Biochemist: The target is peroxiredoxin from Saccharibacter: MSVLMYDVGITLSDCSWERHHHAFTLACSFLALNRSVLIFAGGRSVLTLSEKMEGLDGALSDDLLKARQIPSLRELRDAIISLGGAFMACETGMKMAGLSSDDLMAGIRVRGMVSFLTEVGSHPIMTL

The starting nanobody is: EVQLVESGGGLVQAGGSLRLSCVASGITVETRFLAWYRQPPGNERDWVATIFKSLKLYADSVKGRFTVSRDNAKNTLYLQMNSLEPEDTATYYCWDYQSKIWGQGTLVTVSS

Predicted structure:
């Protein structure tokens, strides 16, 4: 019997702050319902996996988020990791963004799309 | 060792309010992904609410009536339940996602 690691896969391919905020909220919601999640950051989406998390389009300020009781993108990323959700950084995306492995937060695997598909298996995949 | 101890349950009339507490030890509620679940008599446990820092999620059946919160100084998770209905009758549990530890539960009975 094959045991799949993740119940759902989510792929992203741009550097939109708002799209990532929505996607990371979705990932947190899966985890809250005890469903495992793997996120594949393609293209410049890899910027969300860097230590600095810079270069995202349309980011709302930390002051606005706090004032409106909205979690920051960094808080959502930390929540996903804390709950056993996982990220993969796309090899090609790293080249597109000019990032090296040293720029990524600890524990992020740099892989290709086939690795992502393998770890999700036949479970649903969402492109956001 | 992670322990979660629920309290505050009891008998309450429909339309009333009740606040449940979950005192944690072995973890820090400020940095944990925590949840309330409930188990109605003769049924499975149902998810109620989840909290992590600023993130709060609620089941549709309790939105607008229940509020999850925490007091970091007391290392305690709360569930404020307003506008209670008989369907809310259940044993309420707190849950730590990371350690996978349940509390022992506190019974809430809502009478008509």
């Amino acid at each position: 019997m094959s045991v799949l690691m993740y119940d759902v896969g989510i792929t992203l391919s741009d550097c939109s702050w708002e799209r990532h905020h929505h996607a990371f909220t979705l990932a947190c919601s899966f985890l809250a319902l005890n469903r495992s999640v793997l996120i594949f950051a393609g293209g410049r989406s890899v910027l969300t996996l860097s230590e600095k998390m810079e270069g995202l389009d349309g980011a709302l300020s930390d002051d606005l988020l706090k004032a409106r009781q909205i979690p920051s993108l960094r808080e959502l990323r930390d929540a996903i990791i804390s709950l056993g959700g996982a990220f993969m950084a796309c090899e090609t995306g790293m080249k597109m963004a000019g990032l090296s492995s040293d720029d990524l937060m600890a524990g992020i695997r740099v892989r290709g799309m086939v690795s992502f598909l393998t770890e999700v298996g036949s479970h649903p995949i969402m492109t956001l | 060792e992670v322990q979660l101890v629920e309290s505050g349950g009891g008998l309450v009339q429909a339309g009333g309010s009740l606040r449940l507490s979950c005192v944690a030890s072995g973890i820090t509620v400020e940095t944990r992904f925590l949840a309330w679940y409930r188990q109605p008599p003769g049924n499975e446990r149902d998810w109620v609410a989840t909290i992590f820092k600023s993130l709060k999620l609620y089941a549709d059946s309790v939105k607008g009536r229940f509020t999850v919160s925490r007091d970091n100084a007391k290392n305690t998770l709360y569930l404020q339940m307003n506008s209670l209905e008989p369907e809310d009758t259940a044993t309420y549990y707190c849950w730590d996602y990371q350690s996978k530890i349940w509390g022992q539960g506190t019974l809430v009975t809502v009478s008509s």

Structural biologist: None of these binders has been made or assayed, so every structure and binding effect is a prediction.

Biochemist: Numbering sequentially along the nanobody, what does Ser54→Asn in CDR2 do?

Structural biologist: Predicted binding is essentially unchanged. Serine rests against target Pro71, whereas asparagine hydrogen-bonds to target Glu75. One contact seems to pay for the other, and the parent sequence keeps serine.

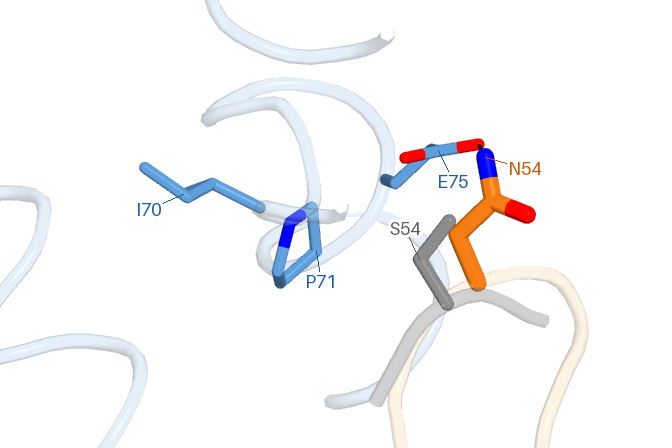
Ser54→Asn near target Ile70, Pro71 and Glu75, with the old side chain gray, the new one orange and target residues blue. In every panel, a dashed line is a polar contact in that particular model; the text follows the consensus of the predictions, so the two can differ.

Biochemist: What about Thr50→Gly with Leu55→Gln, both in CDR2?

Structural biologist: That brings a large predicted loss. Thr50 sits against target Ala32, and Leu55 against target Cys28 and Leu76, but the candidate has no reliable bound structure. Removing one side chain and making the other polar probably weakens the cover over these nonpolar helix residues.

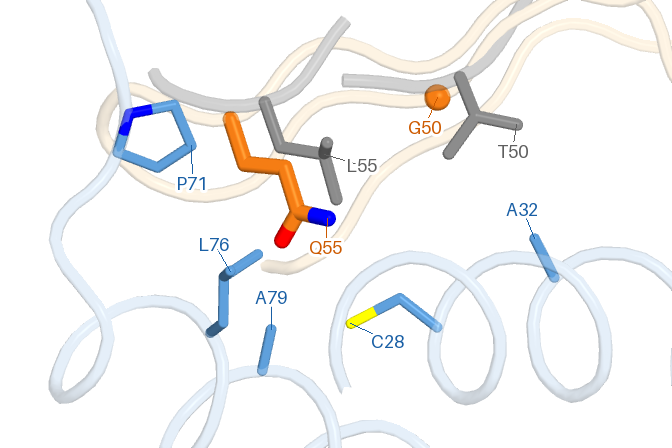
Leu55→Gln and Thr50→Gly, with target Cys28, Ala32 and Leu76.

Biochemist: And Phe52→Tyr with Ser54→Arg, in the same loop?

Structural biologist: The pair gives a predicted gain and becomes the parent sequence. Tyrosine keeps phenylalanine's contact with target Ala79. Arginine, like serine, touches target Pro71, but also lies along Ile70, hydrogen-bonds to its backbone and forms a salt bridge with Glu75. Its long, positively charged side chain suits a loop backbone beside an acidic residue, though the two changes share the credit.

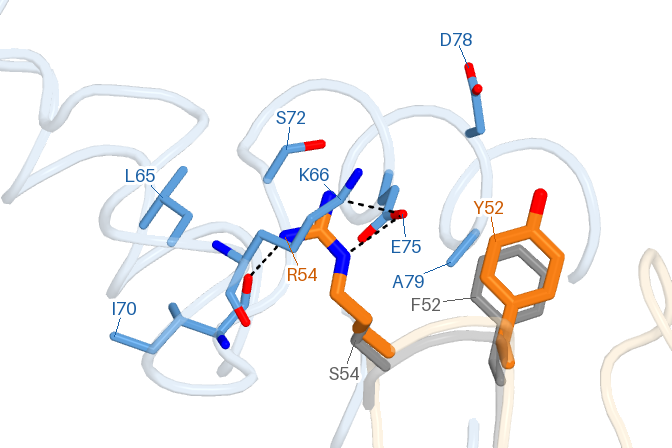
Ser54→Arg and Phe52→Tyr, with target Ile70, Glu75 and Ala79.

Biochemist: Suppose those become Tyr52→Val and Arg54→Lys?

Structural biologist: The predicted loss is large, and the candidate cannot be placed with confidence. Valine may fall short of target Ala79, while lysine keeps the charge but may not bridge the target's Ile70 backbone and Glu75 as arginine does. Either could be responsible.

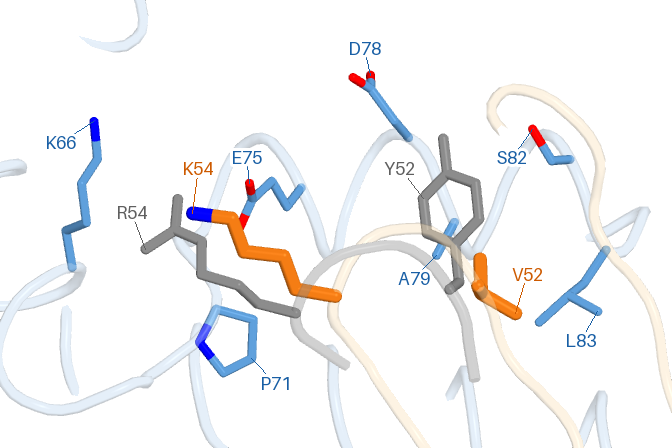
Arg54→Lys and Tyr52→Val, with target Pro71, Glu75 and Ala79.

Biochemist: How does Tyr52→Gln fare alone?

Structural biologist: It comes out as a predicted loss. Glutamine still reaches target Ala79, so the contacts don't explain it. A flexible amide may cover that helix surface less well than a flat ring.

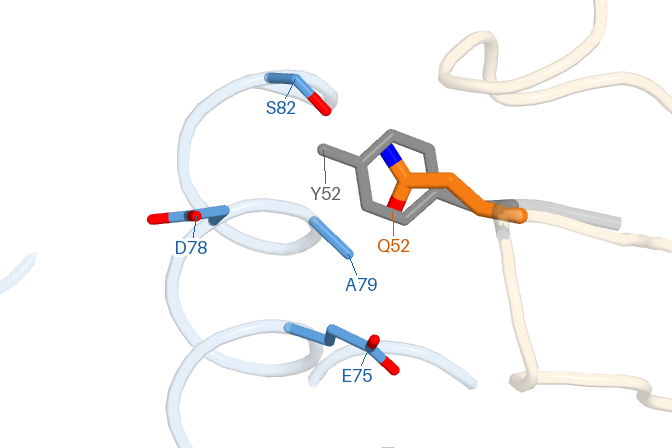
Tyr52→Gln near target Glu75, Asp78 and Ala79.

Biochemist: And Tyr52→Arg?

Structural biologist: A large predicted loss, with no dependable pose to replace tyrosine's fit against target Ala79. The target's acidic Glu75 and Asp78 are nearby, but positive charge apparently cannot stand in for the ring.

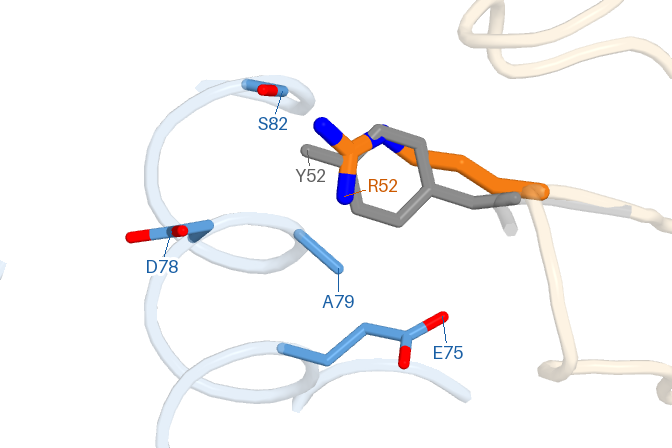
Tyr52→Arg, with target Glu75, Asp78 and Ala79.

Biochemist: What does Tyr52→Leu do?

Structural biologist: It too gives a large predicted loss, leaving the binding mode uncertain. Leucine is hydrophobic, so that property alone seems insufficient against target Ala79. The results point to an aromatic shape, and Tyr52 stays.

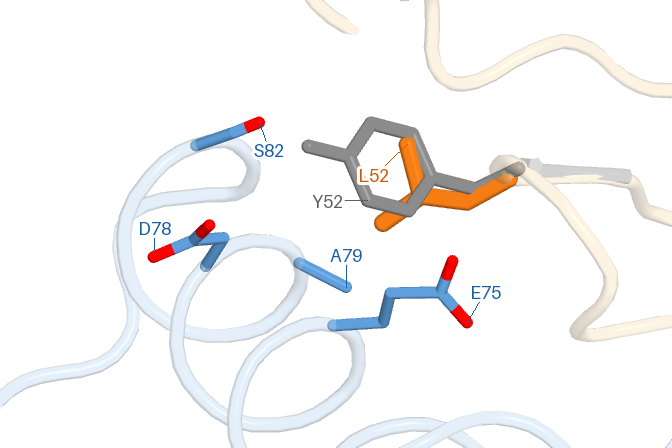
Tyr52→Leu, laid onto the parent sequence's pose, near target Glu75 and Ala79.

Biochemist: What happens with Phe33→Val in CDR1?

Structural biologist: There is a predicted gain, and it carries forward. Phenylalanine touches target Ala79 and Leu83, while valine touches Ser82 and Leu83. Elsewhere, binder Trp47 picks up target Ala32, binder Tyr52 picks up Glu75, and binder Leu57 picks up Cys28. Binder Thr50 leaves Ala32, and binder Tyr37 loses a hydrogen bond to target Asn34. The smaller side chain may let the whole face settle differently.

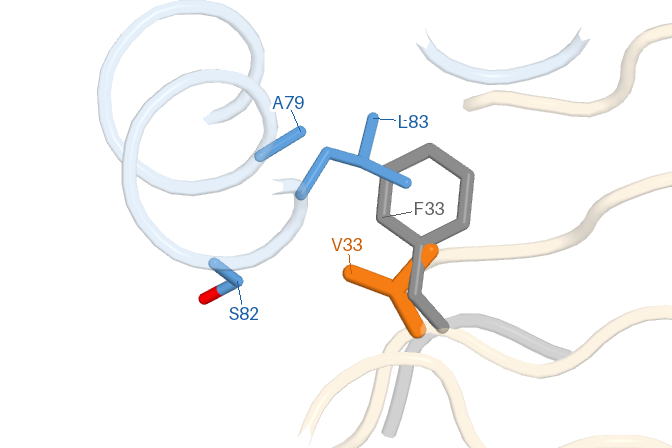
Phe33→Val beside target Ala79, Ser82 and Leu83.

Biochemist: Back in CDR2, what of Arg54→Asp with Leu57→Asn?

Structural biologist: They produce a large predicted loss, without a trustworthy complex. Aspartate would put negative charge near target Glu75, arginine's salt-bridge partner, and asparagine would replace a nonpolar contact with target Cys28. Both are plausible causes.

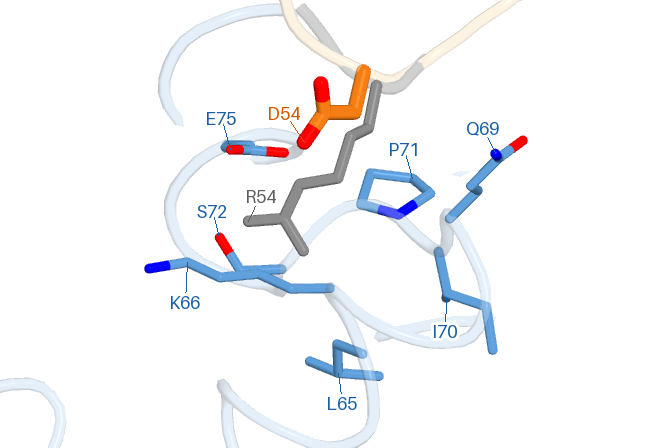
Arg54→Asp, laid onto the parent sequence's pose, near target Ile70, Pro71 and Glu75.

Biochemist: And Lys53→Gly with Leu57→Ile, also in CDR2?

Structural biologist: That candidate shows a predicted loss. Isoleucine preserves the contact with target Cys28, but glycine only grazes target Glu75, which lysine lies against. Losing that side chain and loosening the loop could explain it, though isoleucine's different branching may contribute.

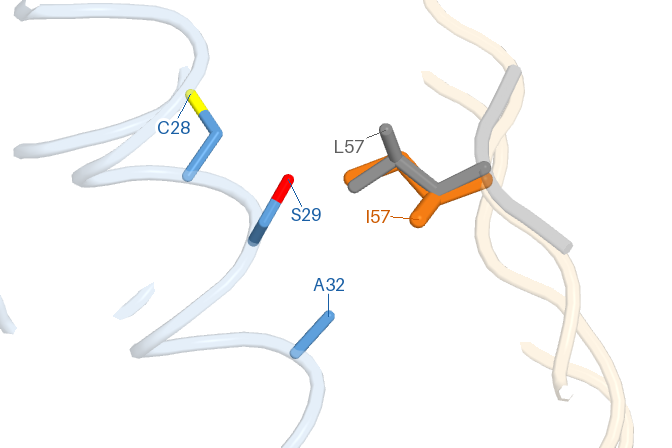
Leu57→Ile beside target Cys28, Ser29 and Ala32.

Biochemist: How about Leu57→Trp with Tyr97→Ile in CDR3?

Structural biologist: Expect a large predicted loss. In the parent sequence, Leu57 meets target Cys28 and Tyr97 meets target Leu83, but here no convincing pose emerges. Tryptophan may crowd the first site, or isoleucine may underfill the second.

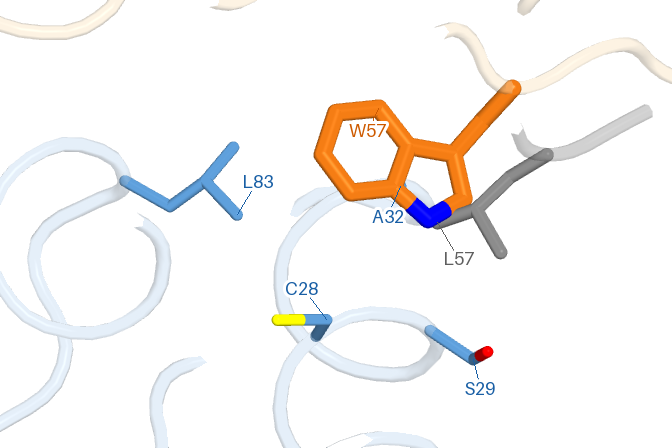
Leu57→Trp, with target Cys28, Ser29 and Ala32.

Biochemist: What comes of Thr31→Asp in CDR1 with Leu55→Phe?

Structural biologist: A predicted gain, so both enter the parent sequence. Threonine has no consistent target contact, and aspartate merely brushes target Ser82. Phenylalanine meets the same target residues as leucine, Cys28, Pro71 and Leu76, perhaps filling that nonpolar patch more fully. Binder Leu57 shifts from target Cys28 to Ser29, and binder Thr50 takes target Ala32 back from Trp47. Neither change is isolated, so the source of the gain is uncertain.

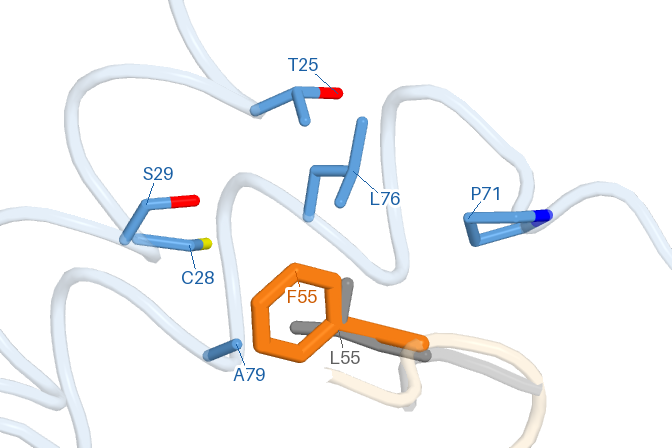
Leu55→Phe among target Cys28, Pro71 and Leu76.

Biochemist: And Val33→Leu with Phe55→Tyr?

Structural biologist: The result is a large predicted loss, and the pose is unresolved. Val33 now sits against target Ala79 and Leu83, where leucine may fit poorly. Tyrosine would also bring a hydroxyl into the nonpolar patch at target Cys28, Pro71 and Leu76.

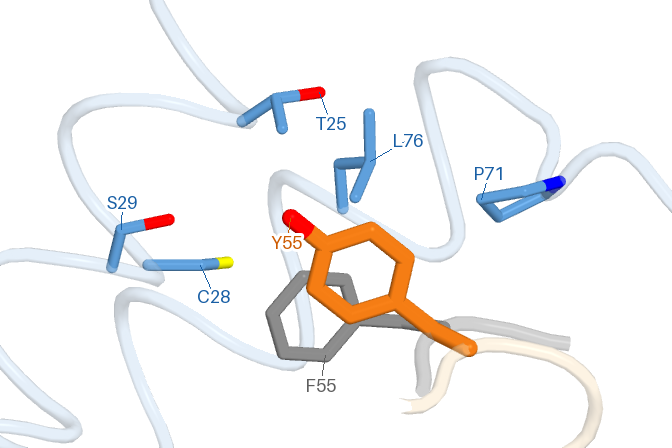
Phe55→Tyr, with target Cys28, Pro71 and Leu76.

Biochemist: What about Lys53→Asn by itself?

Structural biologist: That single change causes a large predicted loss, with no reliable placement. Lysine lies against target Glu75 without a modelled salt bridge, yet its length or nearby positive charge seems to matter. That also fits the glycine candidate.

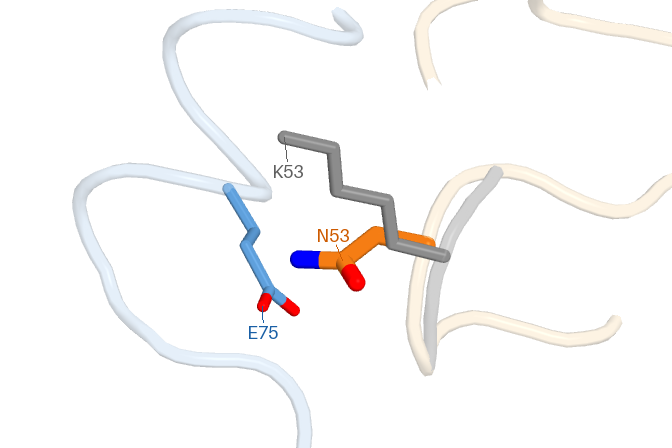
Lys53→Asn, laid onto the parent sequence's pose, beside target Glu75.

Biochemist: How do Arg54→Asn and Phe55→Trp do together?

Structural biologist: They amount to a large predicted loss. Arginine by now spans target Lys66 and Gln69 through Pro71, hydrogen-bonds to the Leu65 and Ile70 backbones, and pairs with Glu75. Asparagine retains only Glu75, through a hydrogen bond. Tryptophan keeps target Cys28 and Leu76 but trades Pro71 for Ala79 and Leu83. Both positions thus let go of the target loop, which probably accounts for the loss.

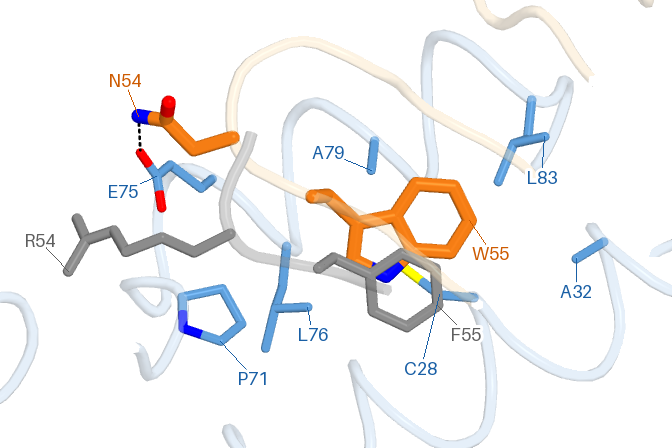
Arg54→Asn and Phe55→Trp, with target Cys28, Pro71, Glu75 and Leu76.

Biochemist: And Val33→Ile with Gln98→Ser in CDR3?

Structural biologist: Here the predicted loss is large, and no bound arrangement is convincing. Gln98 only skims target Ser82, so isoleucine's extra bulk against target Ala79 and Leu83 is a suspect. However, the earlier Phe33 is larger still and does find a pose, so size alone is no explanation.

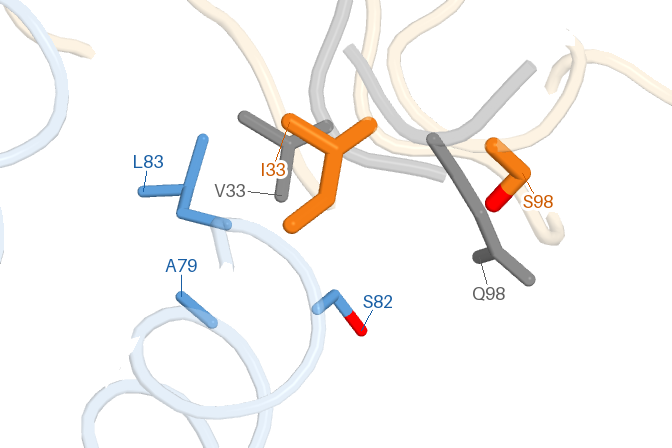
Val33→Ile and Gln98→Ser, with target Ala79, Ser82 and Leu83.

Biochemist: What about Asp31→His with Tyr97→Phe?

Structural biologist: These lead to a large predicted loss, with the pose in doubt. Tyr97 touches target Ala32 and Leu83 and hydrogen-bonds to the Ala32 backbone, a bond phenylalanine's side chain cannot make. That is a likely cause, although histidine also alters size and charge near target Ser82.

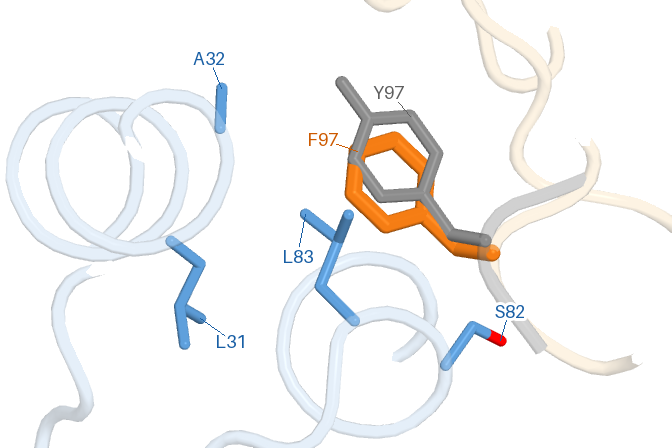
Tyr97→Phe beside target Ala32 and Leu83.

Biochemist: Which design comes out best overall?

Structural biologist: The one carrying Thr31→Asp, Phe33→Val, Phe52→Tyr, Ser54→Arg and Leu55→Phe. It shows a large predicted gain over the start, with moderate confidence in the modelled interface.

Its sequence is: EVQLVESGGGLVQAGGSLRLSCVASGITVEDRVLAWYRQPPGNERDWVATIYKRFKLYADSVKGRFTVSRDNAKNTLYLQMNSLEPEDTATYYCWDYQSKIWGQGTLVTVSS

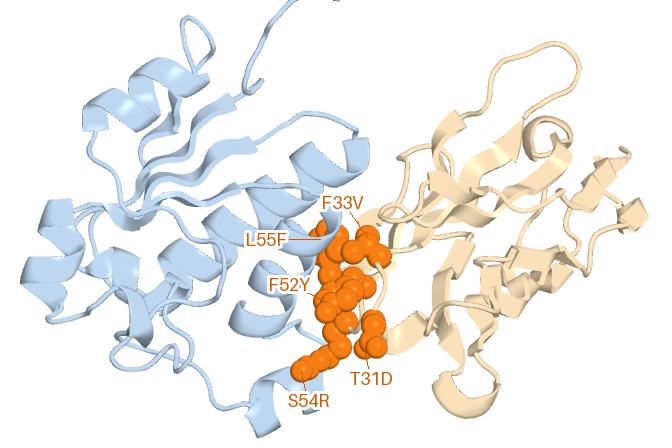
The whole final complex, with the target pale blue, the binder pale orange and side chains that differ from the start as orange spheres.

Biochemist: So what does this target want from a binder?

Structural biologist: The predictions favor nonpolar cover for its helices and positive side chains near its Glu75, mostly supplied by CDR2. Binder position 52 wants an aromatic ring over target Ala79, and 53 wants lysine beside Glu75. Arginine at 54 links Glu75 to the target's loop backbone, while phenylalanine at 55 covers target Cys28, Pro71 and Leu76. Outside CDR2, the predictions favor a compact valine at 33 against target Leu83, and Tyr97 with its hydrogen bond to target Ala32. Binder Trp47, Thr50 and Leu57 complete the face against target Leu33, Ala32 and Ser29.

The clearest things to avoid are a nonaromatic residue at 52 and asparagine at 53. Paired changes also argue, less firmly, against shorter or acidic residues at 54, polar or oversized ones at 55 and 57, leucine or isoleucine at 33, and removing Tyr97's hydroxyl.